# A nanobody against a Rap1a immunity protein domain

The target was a Rap1a immunity protein domain-containing protein from Gammaproteobacteria, with the sequence: MSILSRVIGTRKIFIVSLLWTLSASLPAQDVQGNYNVMGLGNNSCSAYVHEHAAHAAYYLSWLAGYMTAYNYTQEDTYSIFSETKNVMQIETWLLDYCKFNGEETFEQATKSLIRNMKYFRIRSKE

The starting nanobody, numbered sequentially rather than by an antibody scheme, was: DVQLVESGGGLVQPGGSLRLSCAASESIFNYFPMAWYRQGPGEQRELVAVILRSGSTFYADSVKGRFTISRDNAKNMVYLLMSNLRPEDTAVYYCNREDIEPWGQGTQVTVSS

Computed backbone of the complex, before any changes:
Amino acid sequence: MSILSRVIGTRKIFIVSLLWTLSASLPAQDVQGNYNVMGLGNNSCSAYVHEHAAHAAYYLSWLAGYMTAYNYTQEDTYSIFSETKNVMQIETWLLDYCKFNGEETFEQATKSLIRNMKYFRIRSKE
Amino acid sequence: DVQLVESGGGLVQPGGSLRLSCAASESIFNYFPMAWYRQGPGEQRELVAVILRSGSTFYADSVKGRFTISRDNAKNMVYLLMSNLRPEDTAVYYCNREDIEPWGQGTQVTVSS
């Protein structure tokens, strides 16, 4: 009786492990780790800093689309941001980052923002 | 060969204060946001505070008003001043650039009566 219980427990562990490996196999990029950046996200950080005063709404629109995709693809994430709590933090972050990293793209600056802001994300709609 | 060395932890009573230090081996870290993280026993690592190159700061709600992050770019240092410490602040504290390698060994903070 006790030997059969241990064998059954072992089988359950194998099933759970197999399910986890399937979840981990989803591709994120091409097979070499590359992906295309479209629109204003491909602009340099230097261009963003220069254009911000006149074109902030266009960059924020691009950012909103990027973050919508983040929210859709990431577990335990309703929203990477609360818009009312974080708008000034978003622009402060992006301008500060880009001022000192002018050769990087706006999408790279957005990834820096997300890496830190995910800790403040809204996990559920309510 | 980049290193981050945390120090200043220890055993302290509730309501006490500690000042954590983070020494970066290279000045390249001065150009990026730097943060303090903590991890309690059996818990996931959580963000405590972030400081940008400009000195702008962001805090987790659980530590707002009690903790102060600062940096001295001339010395390649980041600091965390912790005041009014509580038992739930007990954790290993790490400094890091944006949740990416390399990680230091961390410094243990224990708040116990």

All structures and changes in binding described here were predicted by a computational model, and none was measured.

## The contacts around target Trp93 and Tyr119

The first variant combined F58V and D99Y, and was predicted to weaken binding greatly. Binder Phe58, in CDR2, had rested against target Gln89, Trp93 and Met117, while Asp99, in CDR3, had formed a salt bridge with target Lys118 and a hydrogen bond with Tyr119. The variant could not be placed reliably. Losing either the aromatic surface or the charge pair could have been responsible.

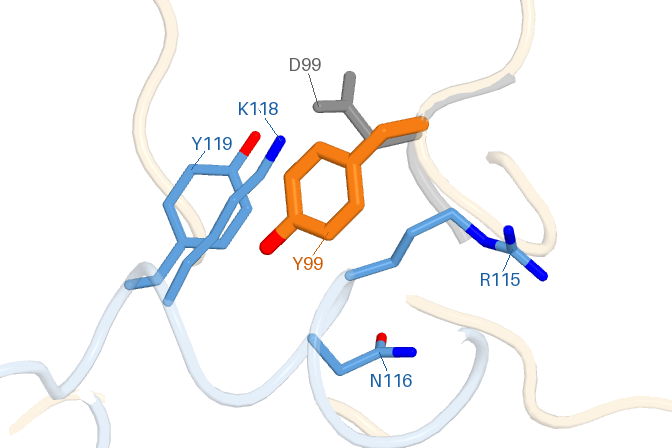
D99Y, overlaid on the earlier pose near target Lys118 and Tyr119, with the old side chain gray, the new one orange and target residues blue. Each close-up shows one of several predicted models, with close polar atoms joined by dashes; a bond that most other predictions lack is treated as absent in the text.

F32N with F58M brought a predicted gain. In CDR1, Phe32 had leaned on target Tyr97, whereas Asn32 only grazed Asn101, and binder Tyr31 now met target Phe100. Binder Met58 kept target Trp93 and Met117 but lost Gln89, and binder Ser54 lost its backbone hydrogen bond to target Asp96. These changes, mostly losses, did not readily explain the gain. The variant became the parent sequence, the basis for further swaps.

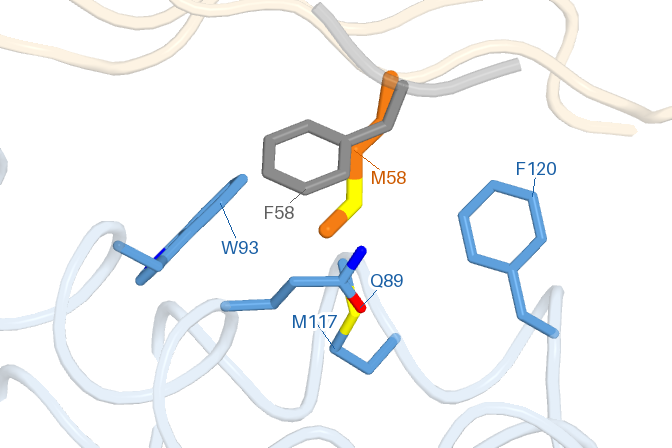
F58M beside target Gln89, Trp93, Met117 and Phe120.

## CDR2 and target Asp96

Pairing L52F with S54A was predicted to be severely damaging. Binder Leu52 had fitted against target Trp93 and Asp96, and binder Ser54 had hydrogen-bonded to that aspartate. No dependable complex emerged, so crowding by the larger ring and removal of the hydroxyl both remained possible causes.

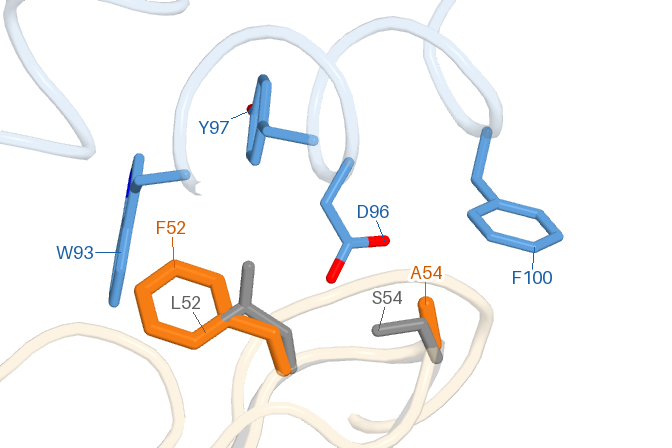
L52F and S54A, overlaid on the earlier pose near target Trp93, Asp96 and Tyr97.

S56T was predicted to be tolerated. Threonine preserved the hydrogen bond from this CDR2 position to target Asp96, as its hydroxyl would allow, and binder Met58 picked up target Phe120. The extra methyl group offered no evident advantage, and serine stayed.

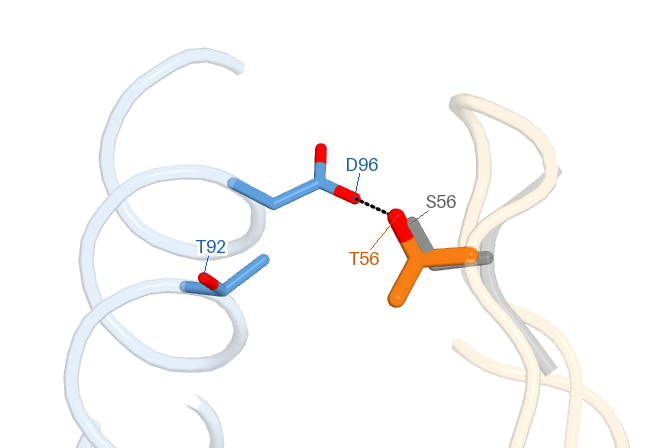
S56T beside target Thr92 and Asp96.

## The target's aromatic patch and Arg115

M58F together with I100L left predicted binding essentially unchanged. The restored binder Phe58 touched target Gln89 and Trp93 but not Met117, and Leu100 in CDR3 lay against target Arg115 as isoleucine had. Binder Glu98 and Asp99 gained contact with target Arg115 and Tyr119, respectively, but neither swap was kept.

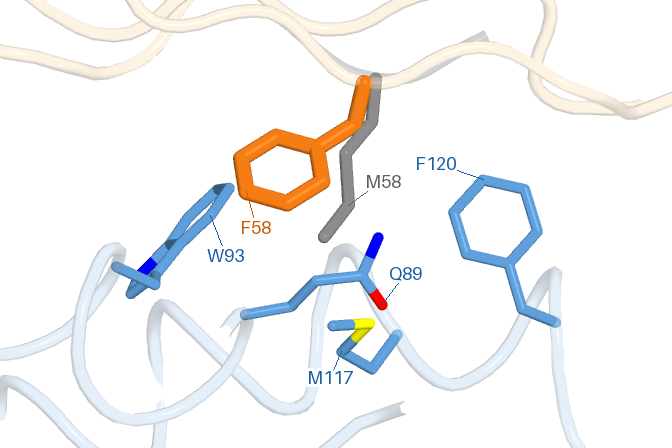
M58F among target Gln89, Trp93, Met117 and Phe120.

A predicted loss followed P33A. The CDR1 proline had nestled against target Trp93 and Tyr97, whereas alanine made no lasting contact. Proline rings pair well with aromatic faces and also stiffen loops, and a methyl group probably supplied neither benefit.

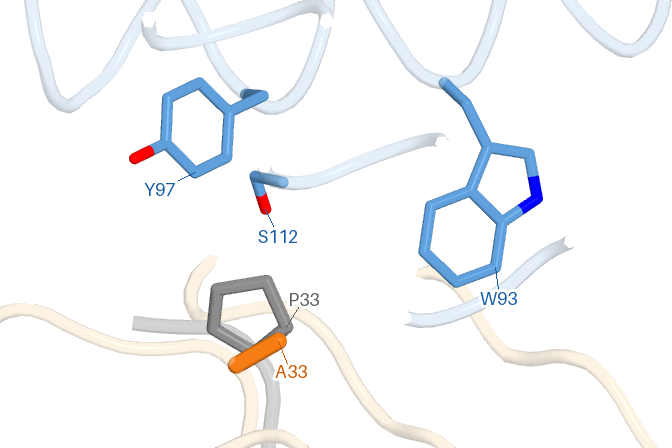
P33A near target Trp93, Tyr97 and Ser112.

Y31D combined with M58F was predicted to boost binding. Binder Tyr31 had lain against target Phe100, while Asp31 only brushed Phe100 and Asn101. Binder Phe58 again exchanged target Met117 for Gln89 while keeping Trp93, and the extra CDR3 contacts with target Arg115 and Tyr119 returned. Those changes had earlier accompanied no gain, which hinted at a role for Asp31, although its sparse contacts offered no explanation. Both swaps entered the parent sequence.

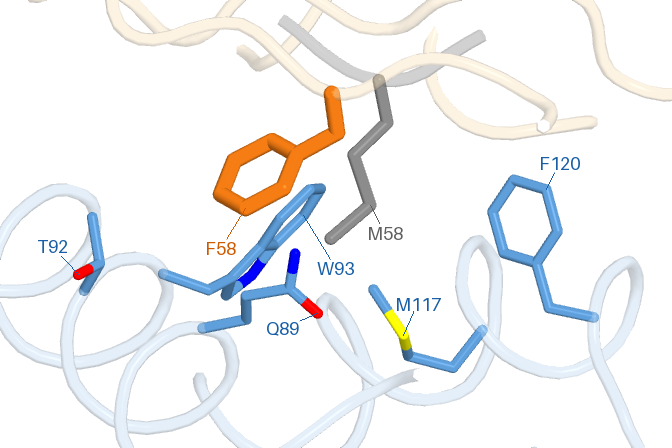
M58F with target Gln89, Thr92, Trp93 and Met117.

On its own, I100L was predicted to be neutral. Leucine maintained the contact with target Arg115, although binder Glu98 lost its close fit against Arg115 and a hydrogen bond to target Asn116. Either aliphatic isomer seemed able to lie along the arginine, and isoleucine was retained.

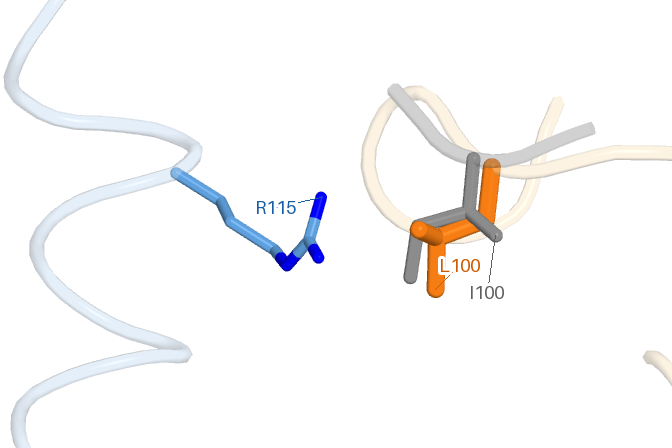
I100L beside target Arg115.

## CDR1 and CDR2 along the target's Trp93 helix

P33R with S56N produced a large predicted loss. In the parent sequence, Pro33 had met target Trp93 and Tyr97, and Ser56 had hydrogen-bonded to target Asp96. The variant had no trustworthy binding geometry. A long, charged arginine plausibly fitted poorly in the proline's place, but its effect could not be separated from the asparagine's.

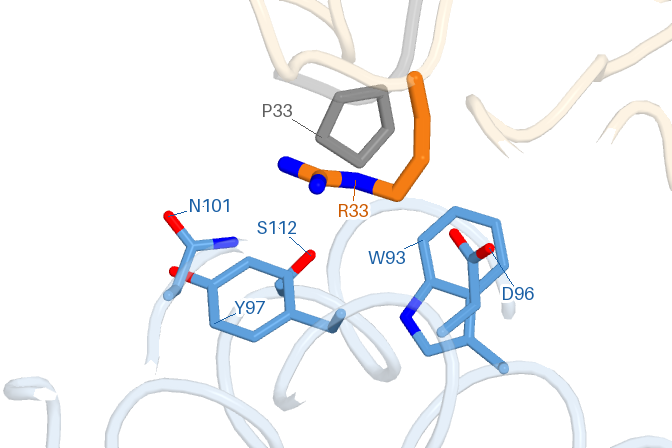
P33R near target Trp93, Asp96 and Tyr97.

The single swap S54G was predicted to strengthen binding. The serine's hydrogen bond to target Asp96 gave way to one from the glycine backbone, and the backbones of binder Gly55 and Ser56 also engaged that aspartate. Binder Leu52 additionally reached target Tyr97. Glycine adopts backbone angles that other residues resist, and probably let the turn wrap its amide groups around the carboxylate. Gly54 was carried forward.

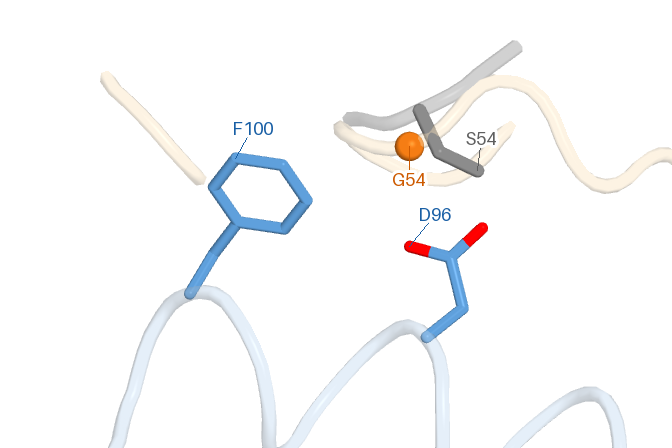
S54G beside target Asp96 and Phe100.

P33L was predicted to diminish binding. Leucine kept target Trp93 but contacted Asn116 in place of Tyr97. Binder Asn32 gained a hydrogen bond to target Asn101, and binder Lys64 no longer sat near the like-charged target Lys85, but binder Asp99 lost its salt bridge to target Lys118. Together with the alanine result, this suggested that proline's shape or rigidity mattered more than hydrophobic bulk.

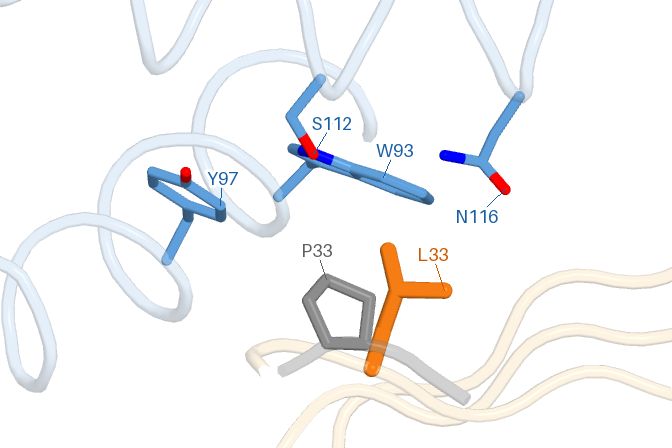
P33L among target Trp93, Tyr97, Ser112 and Asn116.

V50L, in CDR2, was predicted to be damaging. Valine had touched both target Trp93 and Asn116, whereas leucine retained only Asn116. Binder Leu47 also lost target Asn116, although binder Phe58 gained target Met117. The longer side chain apparently disturbed a close fit beside the tryptophan.

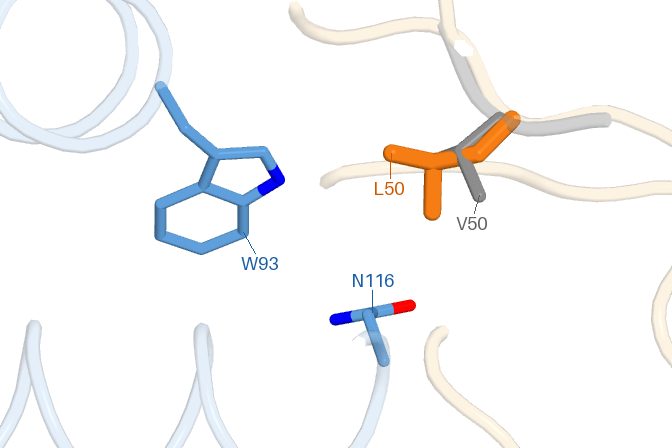
V50L beside target Trp93 and Asn116.

## CDR3 and the CDR2 turn

I100F made no appreciable difference to predicted binding. The new ring rested on target Arg115, and binder Phe58 gained contact with target Met117. Since isoleucine, leucine and phenylalanine performed alike, this position seemed indifferent to the exact hydrophobic shape. The parent sequence kept Ile100.

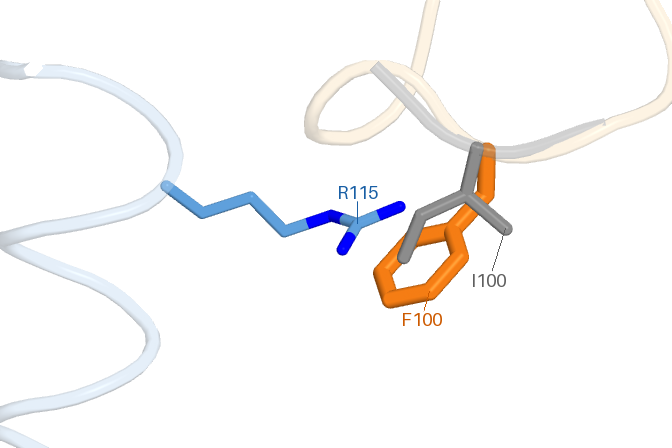
I100F beside target Arg115.

E98H and D99M together were predicted to diminish binding sharply. Binder Glu98 had offered a hydrogen bond to target Ser112 and a salt bridge to Arg115, while binder Asp99 had engaged target Lys118 and Tyr119. No convincing arrangement was found for the variant. Removing both acids probably spoiled the match to this basic patch, though their individual shares were unknown.

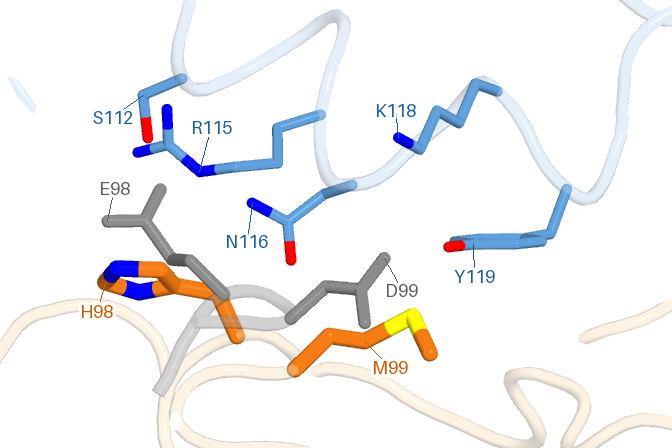
E98H and D99M near target Ser112, Arg115, Lys118 and Tyr119.

For G54R with I100E, the predicted loss was large. Binder Gly54 had bonded through its backbone to target Asp96, and binder Ile100 had lain along target Arg115. Although each new residue was opposite in charge to its target neighbor, the variant's placement was uncertain. Arginine may have distorted the glycine turn, or glutamate may have removed useful hydrophobic contact.

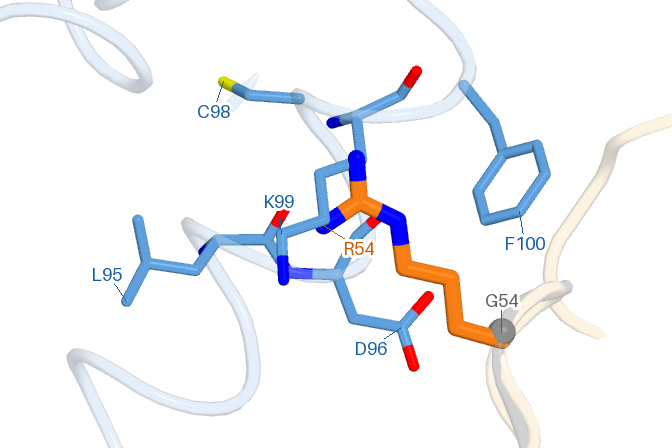
G54R, overlaid on the earlier pose near target Asp96, Lys99 and Phe100.

G55I with S56W was predicted to weaken binding severely. Both original binder residues had made backbone hydrogen bonds to target Asp96, and the serine had added its hydroxyl. The model gave no reliable structure for the complex, but bulky side chains plausibly prevented the turn from closing around the aspartate. Neither swap was adopted.

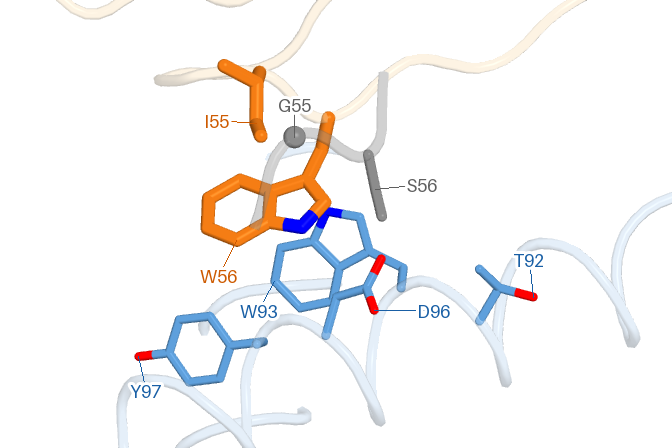
G55I and S56W near target Thr92, Trp93, Asp96 and Tyr97.

## The whole interface

The best design was the variant that introduced S54G. It also carried Y31D and F32N, with position 58 back at phenylalanine, and showed a large predicted gain over the starting nanobody, with a confidently modelled interface.

Its sequence was: DVQLVESGGGLVQPGGSLRLSCAASESIFNDNPMAWYRQGPGEQRELVAVILRGGSTFYADSVKGRFTISRDNAKNMVYLLMSNLRPEDTAVYYCNREDIEPWGQGTQVTVSS

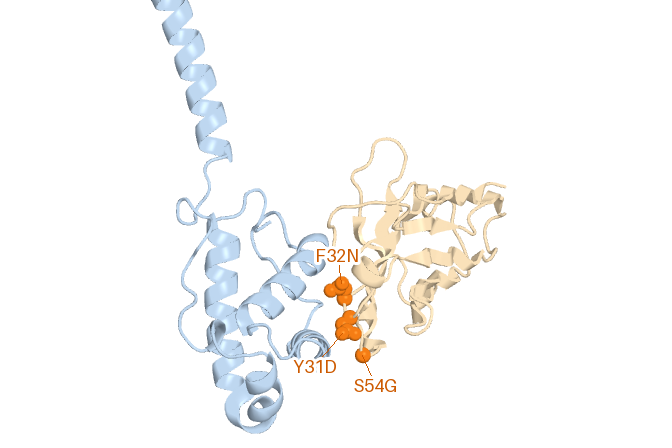
The final complex, with the target pale blue, the binder pale orange and the side chains that differ from the start shown as orange spheres.

The predictions favored a binder that fitted closely around target Trp93 and Tyr97, using Pro33, Val50 and Leu52, with phenylalanine or methionine at position 58. Target Asp96 was best served by the small binder turn of Gly54, Gly55 and Ser56, where threonine had been tolerated at 56 in an earlier parent sequence. Binder Glu98 and Asp99 supplied acids for target Arg115 and Lys118, while framework Tyr37 and Leu47, never varied, covered target Tyr119. Binder position 100 accepted each hydrophobic residue tried, and positions 31 and 32 did not need aromatic rings.

The predictions argued against replacing binder Pro33 or lengthening Val50. On the less direct evidence of paired swaps, they also disfavored adding bulk to the CDR2 turn or stripping CDR3 of its acids.